Swapping side chains on a nanobody against a Bacteroidota nucleotidyl transferase domain protein

The target, a polymerase nucleotidyl transferase domain-containing protein from Bacteroidota: MIEKSIILGLILKIANSINPDKIFLIGSYASGNANNDSDIDLLVIKETKEPKYKRSIEIQRLLIGTKLPVDVVVYTNEEFEKEKNKNYSFVNVAIQDAQLMYERK

The starting nanobody, numbered sequentially along its chain: QVQLQESGGGLVQAGGSLRLSCAASGSISSVDNAGWYRQAPGKQREFVAISAGDYLDYAGSVKGRFTISRDNAKNTVYLQMNSLEPEDTAVYYCNVYENLRTYWGQGTQVTVSA

Computed backbone of the complex, before any changes:
Amino acid sequence: MIEKSIILGLILKIANSINPDKIFLIGSYASGNANNDSDIDLLVIKETKEPKYKRSIEIQRLLIGTKLPVDVVVYTNEEFEKEKNKNYSFVNVAIQDAQLMYERK
Amino acid sequence: QVQLQESGGGLVQAGGSLRLSCAASGSISSVDNAGWYRQAPGKQREFVAISAGDYLDYAGSVKGRFTISRDNAKNTVYLQMNSLEPEDTAVYYCNVYENLRTYWGQGTQVTVSA
């Protein structure tokens, strides 16, 4: 199990480097069901013109030295709001137990 | 109101040491989650160090030379910088994370002469 302080350190590192609008902790660490094999799952909200498959590359490079099992997905605000309201979408399911960890004011 | 005040910058010869301080005041209740960043002229701001609870992380270029620490009684974050090199010349910014947000100081200049 990865300690919460480590997760907070990852949140701070991402927030300071890429300046997103929001970061959510999702998946098993957010729901309290994580085990020793669980990845840290992060949903990042950031305005970008990059296609979805390229958006996480910068973040993954930022975190590679940590050697932690982190899975990051990046949505724009518009995509997040639209997908949040679609029954059974990834976002709709993920947000149900999500913890907001960072918000730009 | 949240205030972060850096101090301790200055001019130093290569090989020297400086200790930067970042005092938090106002509505900030702890410095448990803090970091240091730096920006040299004409370059992008870059990561130096992060302390989040017991978790510590450093940029590869400063590992072994710089140490982030804190004094919770003084609500202050420190960056001890040893074996300074001219390439460390930059404005250094502290950063604190609290209540879903990050807060930045105004920066302090560090200049390392050859």

All structures and binding effects here are computed estimates that only experiments could confirm.

The first design, L100D in CDR3, was predicted to be strongly deleterious. The binder's Leu100 had rested against the target's Leu100 and Met101, its backbone hydrogen-bonded to that of target Glu103. With aspartate, the model found no reliable binding arrangement, probably because a charge is costly to bury against greasy side chains.

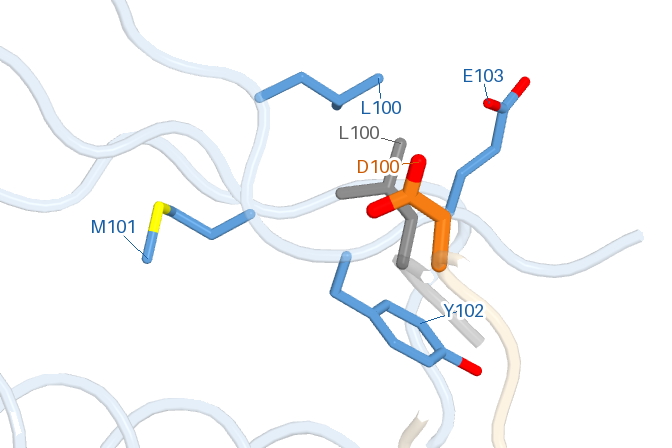
L100D overlaid on the earlier pose near target Leu100, Met101 and Glu103, with the old side chain gray, the new one orange and target residues blue. The close-ups each come from a single predicted structure, whose polar contacts are dashed; the discussion ignores those that don't recur across predictions.

Y55R in CDR2 together with Y97H in CDR3 came out far behind in the prediction. Tyr55 had covered Ile6 and Gly9 on the target's helix, while Tyr97 touched target Leu12, Met101 and Tyr102 and hydrogen-bonded to the Met101 backbone. The variant's placement was uncertain. Both swaps brought more polar groups to nonpolar surfaces, so either could have been responsible.

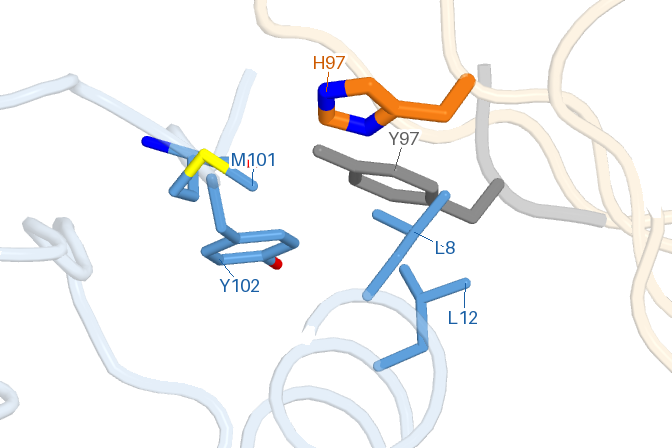
Y97H near target Leu8, Leu12, Met101 and Tyr102.

A52F, in CDR2, was expected to hurt badly. Alanine had touched only target Leu8, and phenylalanine reached Gly9 and Leu12 too. The binder's Thr102 also gained contact with Leu12, but Tyr97 no longer nestled against target Met101. The ring may have been too bulky, shifting the binder despite its extra reach.

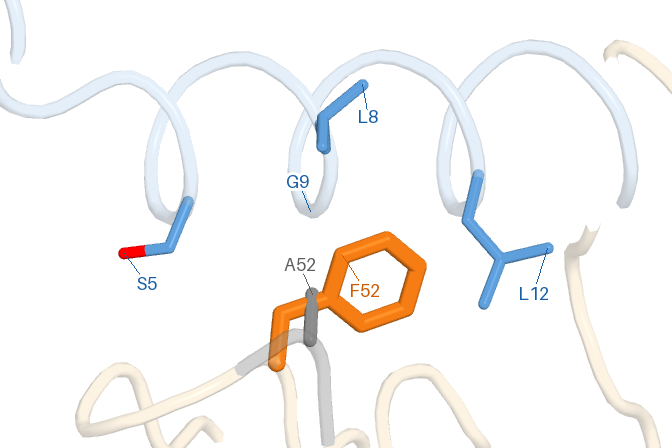
A52F beside target Leu8, Gly9 and Leu12.

The CDR3 pair Y97M and L100F was predicted to be neutral. Methionine kept only target Leu12, giving up tyrosine's other contacts and its hydrogen bond. Phenylalanine preserved the leucine's contacts and added target Tyr102, perhaps compensating. The starting sequence remained the running best.

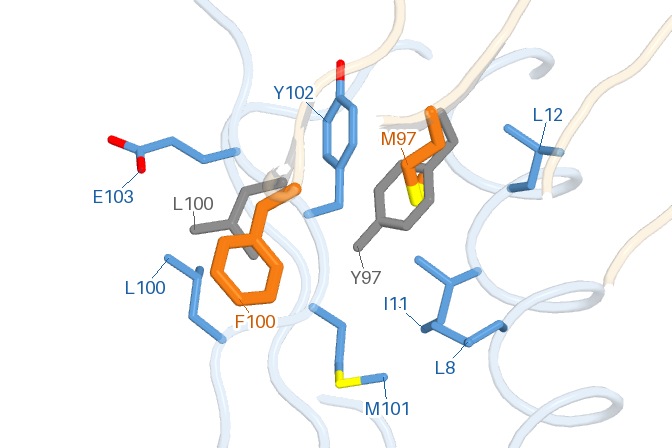
Y97M and L100F with target Leu12, Leu100, Met101 and Tyr102.

For R101Q, also in CDR3, the predicted effect was positive. Arginine had lain against target Lys105, putting like charges close together. Glutamine kept the contact without the charge, which probably relieved a repulsion. This design became the running best.

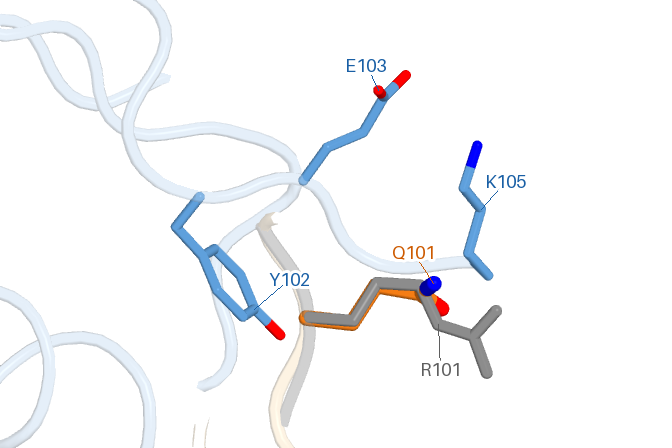
R101Q near target Glu103 and Lys105.

Next door, T102I made the nanobody more likely to bind, by the model. Threonine had touched target Tyr102, and isoleucine extended to Leu12 and Ala15 as well. Trading a hydroxyl for more hydrocarbon seemed to suit this patch between the target's helix and strand. The swap was carried forward alongside R101Q.

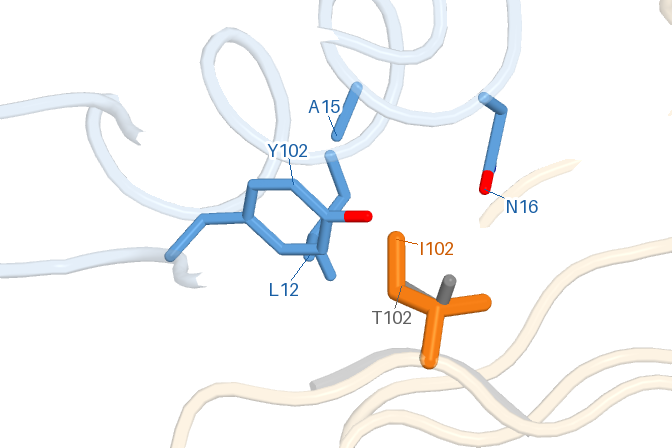
T102I among target Leu12, Ala15 and Tyr102.

Combining Y55N with I102H was predicted to be severely deleterious. In the running best, Tyr55 spanned target Ser5, Ile6 and Gly9, and Ile102 filled the patch around target Leu12. The variant had no dependable modelled pose. Polar replacements plausibly weakened both sites, though their shares could not be separated.

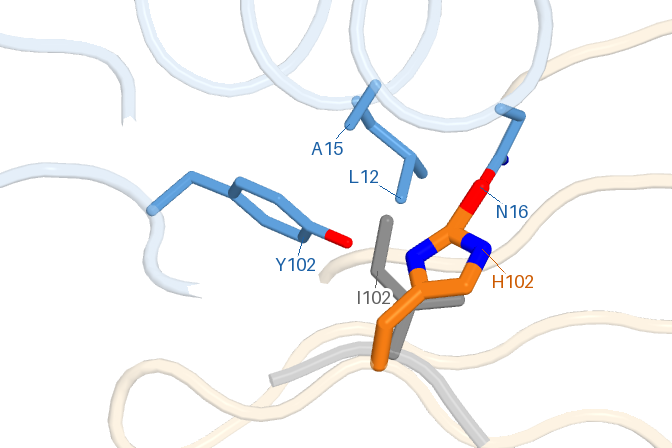
I102H near target Leu12, Ala15 and Tyr102.

Y55L alone had a large negative predicted effect. Leucine held on to target Ile6 but lost Ser5 and Gly9. Glycine leaves a flat spot on a helix, and a broad ring probably covers it better than a short, branched side chain. Being hydrophobic was apparently not enough.

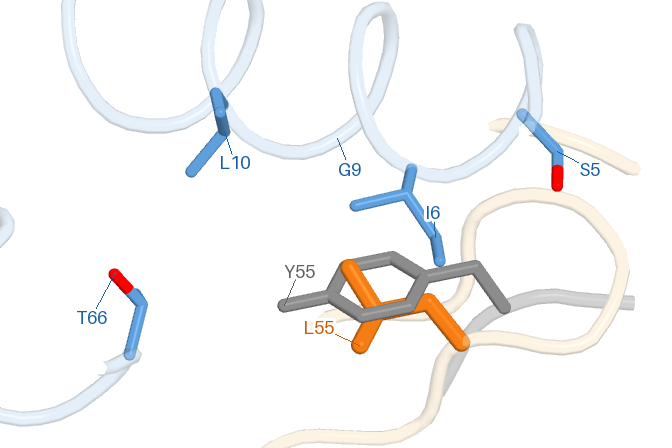
Y55L beside target Ser5, Ile6 and Gly9.

A52T with the CDR3 swap N95F came out ahead in the prediction. Ala52 had been only grazing the target's helix, whereas threonine settled against Leu8 and Gly9 and hydrogen-bonded to the Ser5 backbone. Phe95 traded asparagine's hydrogen bond to target Asn16 for nonpolar contact with Leu12. Framework Tyr37 also lost its hydrogen bond to Asn16, and the binder's Ile50 shifted from target Lys13 to Gly9. A snugger fit along the helix may have outweighed the lost bonds, and both swaps entered the running best.

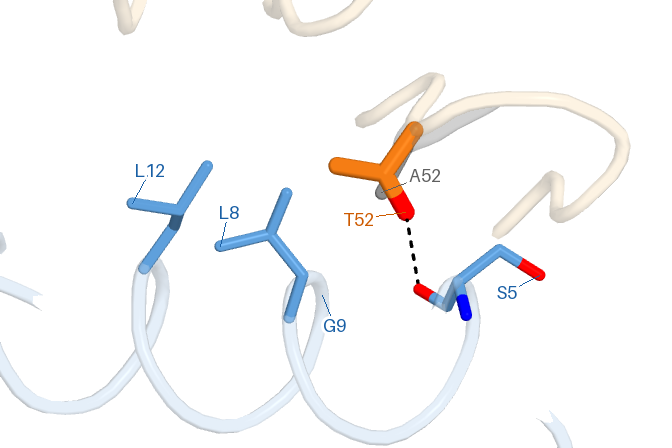
A52T beside target Ser5, Leu8 and Gly9.

Y97W was expected to hurt considerably. Tyr97 had been bridging target Leu8, Leu12 and Met101 while hydrogen-bonding to the Met101 backbone. With tryptophan the model could not place the binder convincingly. The larger ring lacks tyrosine's hydroxyl and may not have fitted between helix and strand.

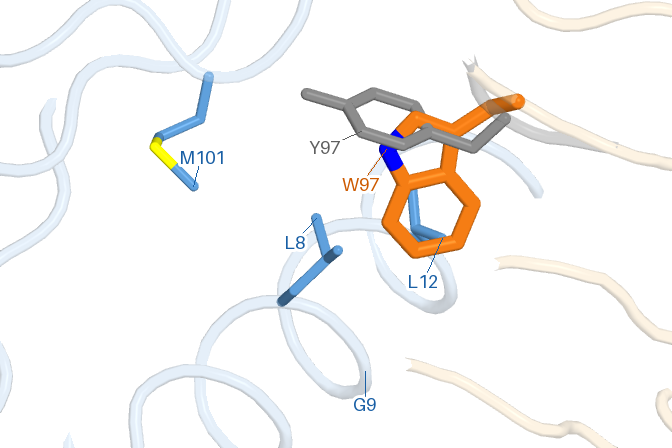
Y97W overlaid on the earlier pose near target Leu8, Leu12 and Met101.

With Y55I and Y97V together, the nanobody was much less likely to bind, by the model. No trustworthy complex emerged. These short, branched residues probably could not replace the tyrosines' coverage of target Ser5, Ile6 and Gly9 at one site and Leu8, Leu12 and Met101 at the other.

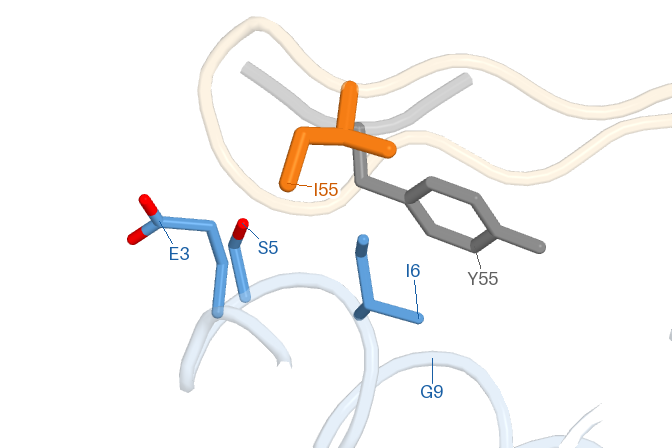
Y55I overlaid on the earlier pose near target Ser5, Ile6 and Gly9.

T52Y plus Q101S fell far behind in the prediction. Tyr52 touched target Ser5, Ile6 and Gly9 but lost threonine's hydrogen bond and its contact with Leu8. Ser101 left target Lys105 and hydrogen-bonded to the Glu103 backbone. Meanwhile, the binder's Ile50 and Tyr55 came away from Gly9, and Phe95 from Leu12. That suggested crowding by the new ring, though the serine may have contributed.

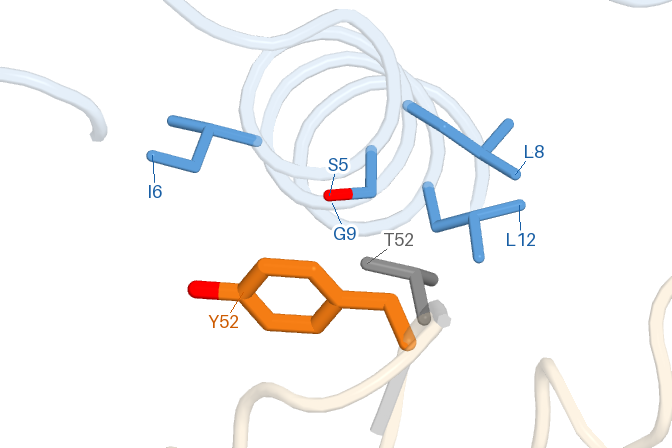
T52Y near target Ser5, Ile6, Leu8 and Gly9.

The predicted effect of I102N was negative. Asparagine made a hydrogen bond to target Asn16 but abandoned isoleucine's contacts with Leu12 and Tyr102. The binder's Phe95 also lost Leu12, and Tyr97 no longer leaned on Met101. The new bond seemed a poor exchange for a nonpolar cluster.

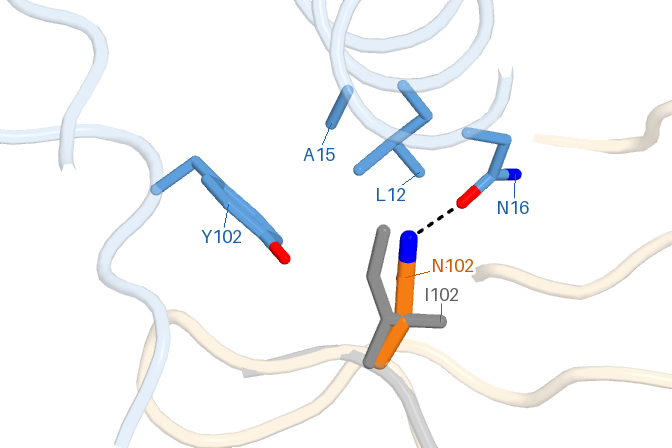
I102N among target Leu12, Asn16 and Tyr102.

The design with Y97V and Q101E was predicted to be strongly deleterious. Glutamate might in principle attract target Lys105, which glutamine had touched, but the model gave no credible pose in which to check. Valine's inability to span helix and strand as Tyr97 had done was a plausible cause, although neither swap was tried alone.

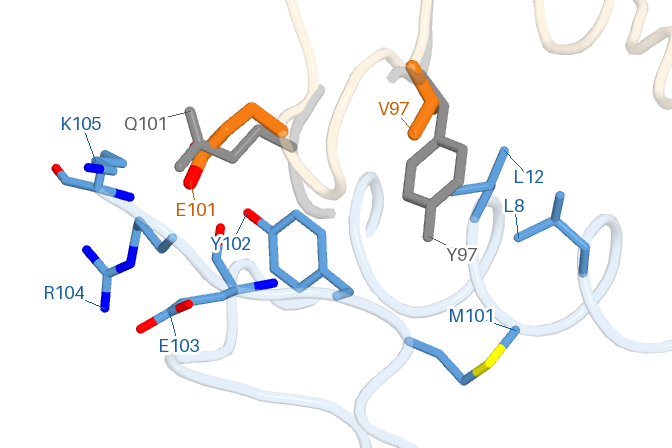
Y97V and Q101E overlaid on the earlier pose near target Leu12, Met101, Glu103 and Lys105.

D57P in CDR2, paired with L100F, came out about level in the prediction and was not kept. Proline gave up aspartate's salt bridge to target Lys13 and made no lasting contact, while Ile50 moved from Gly9 back to Lys13. Phe100 retained the leucine's contacts with target Leu100 and Met101 and the backbone bond to Glu103. The salt bridge therefore looked dispensable, at least in this combination.

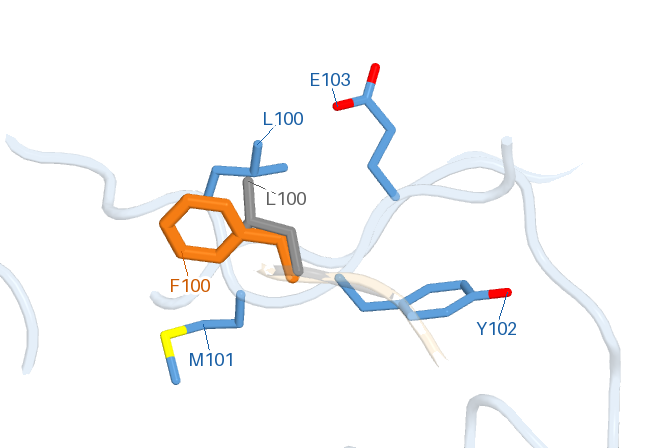
L100F beside target Leu100, Met101 and Glu103.

F95V was expected to hurt. Valine still touched target Leu12, but its surroundings changed. The binder's Tyr97 lost Leu12, CDR1's Asn33 lost Leu8, and Ile50 traded Gly9 for Lys13. Thr52 gained a hydrogen bond to the target's Gly9 backbone and Ile102 reached Asn16, apparently without making up the difference. Phenylalanine's bulk may have helped hold its neighbors in place.

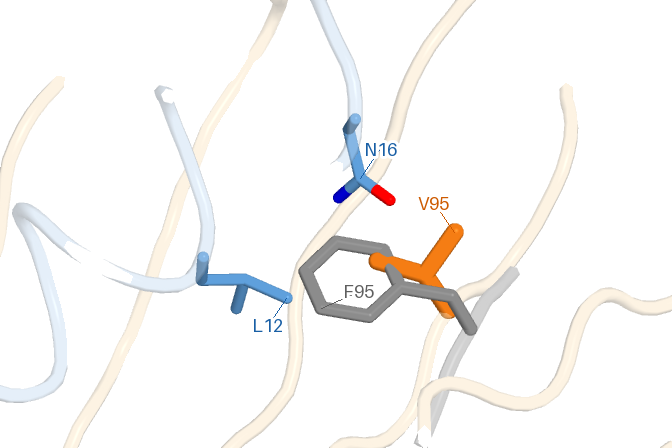
F95V near target Leu12 and Asn16.

D54E, in CDR2, was predicted to be neutral and was left out. Aspartate and glutamate both merely brushed target Ser5, so lengthening an acidic side chain at the rim probably had little to change.

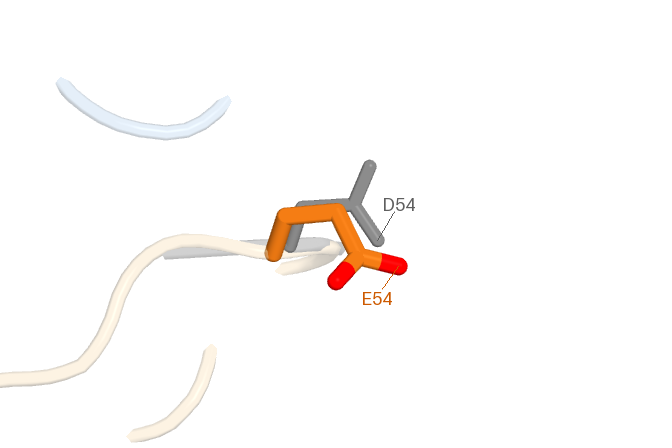
D54E, with no target residue close enough to be drawn.

T52Q with Y55W had a strongly negative predicted effect. Glutamine touched target Ser5 and Leu8 but lacked threonine's hydrogen bond, and tryptophan kept only Ile6. Neither reached Gly9, suggesting that this larger pair could not sit as closely against the helix.

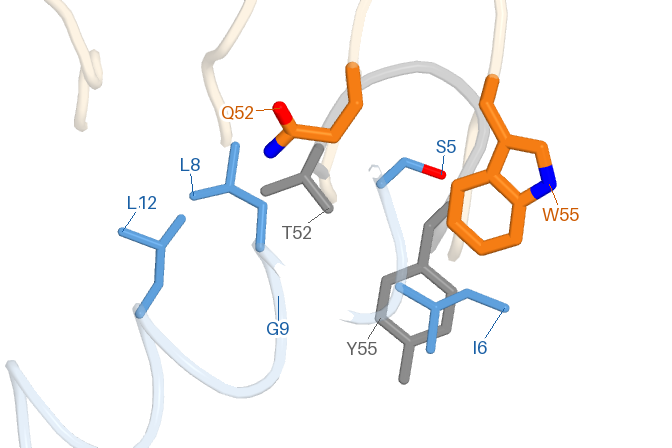
T52Q and Y55W near target Ser5, Ile6, Leu8 and Gly9.

The CDR2 pair I50V and T52F left the nanobody far less likely to bind, by the model. Ile50 had touched target Gly9 and Leu12, but valine made no consistent contact. Phe52 lay against Leu8, Gly9 and Leu12 without the hydrogen bond to Ser5. Tyr55 lost Gly9, and both framework Phe47 and the Asp57 salt bridge let go of target Lys13. The ring may have wedged CDR2 away, with the shorter valine possibly adding to the loss.

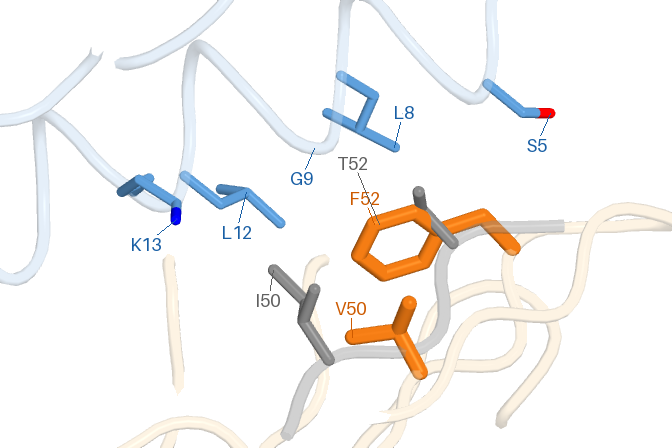
I50V and T52F near target Leu8, Gly9, Leu12 and Lys13.

The best design overall carried A52T, N95F, R101Q and T102I. It came out far ahead of the start in the prediction, with a confidently modelled interface.

Its sequence: QVQLQESGGGLVQAGGSLRLSCAASGSISSVDNAGWYRQAPGKQREFVAISTGDYLDYAGSVKGRFTISRDNAKNTVYLQMNSLEPEDTAVYYCFVYENLQIYWGQGTQVTVSA

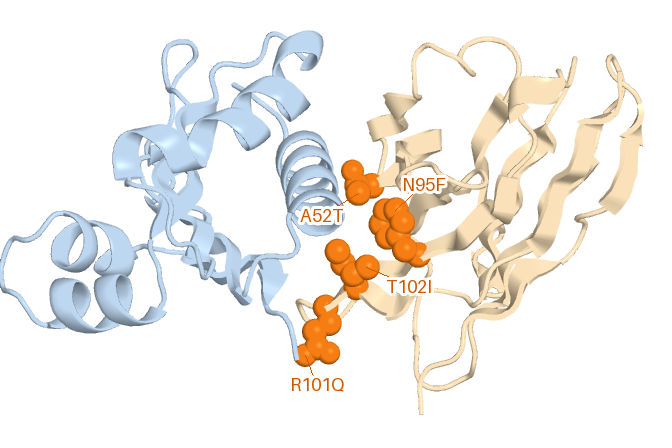
The final complex, with the target pale blue, the binder pale orange and side chains that differ from the start as orange spheres.

For this target, the predictions favor close, mostly nonpolar coverage of the helix from Ser5 to Asn16 and of the neighboring strand. Target Leu12 is the hub, met by the binder's Ile50, Phe95, Tyr97 and Ile102. Phenylalanine is preferred to valine at binder position 95, and isoleucine to threonine or asparagine at 102. Near target Gly9, the model favors a small residue such as threonine at 52 and tyrosine at 55. Tyrosine at 97 links helix and strand, with methionine tolerated in combination with L100F.

Along the strand, the predictions favor leucine or phenylalanine at binder position 100, with its backbone paired to target Glu103, and uncharged glutamine over arginine at 101, beside target Lys105. Binder positions 54 and 57 appear more forgiving. The things to avoid, by the model, are bulk at 52, aspartate at 100, leucine at 55, tryptophan at 97, and giving up nonpolar contact around Leu12 for a hydrogen bond to Asn16.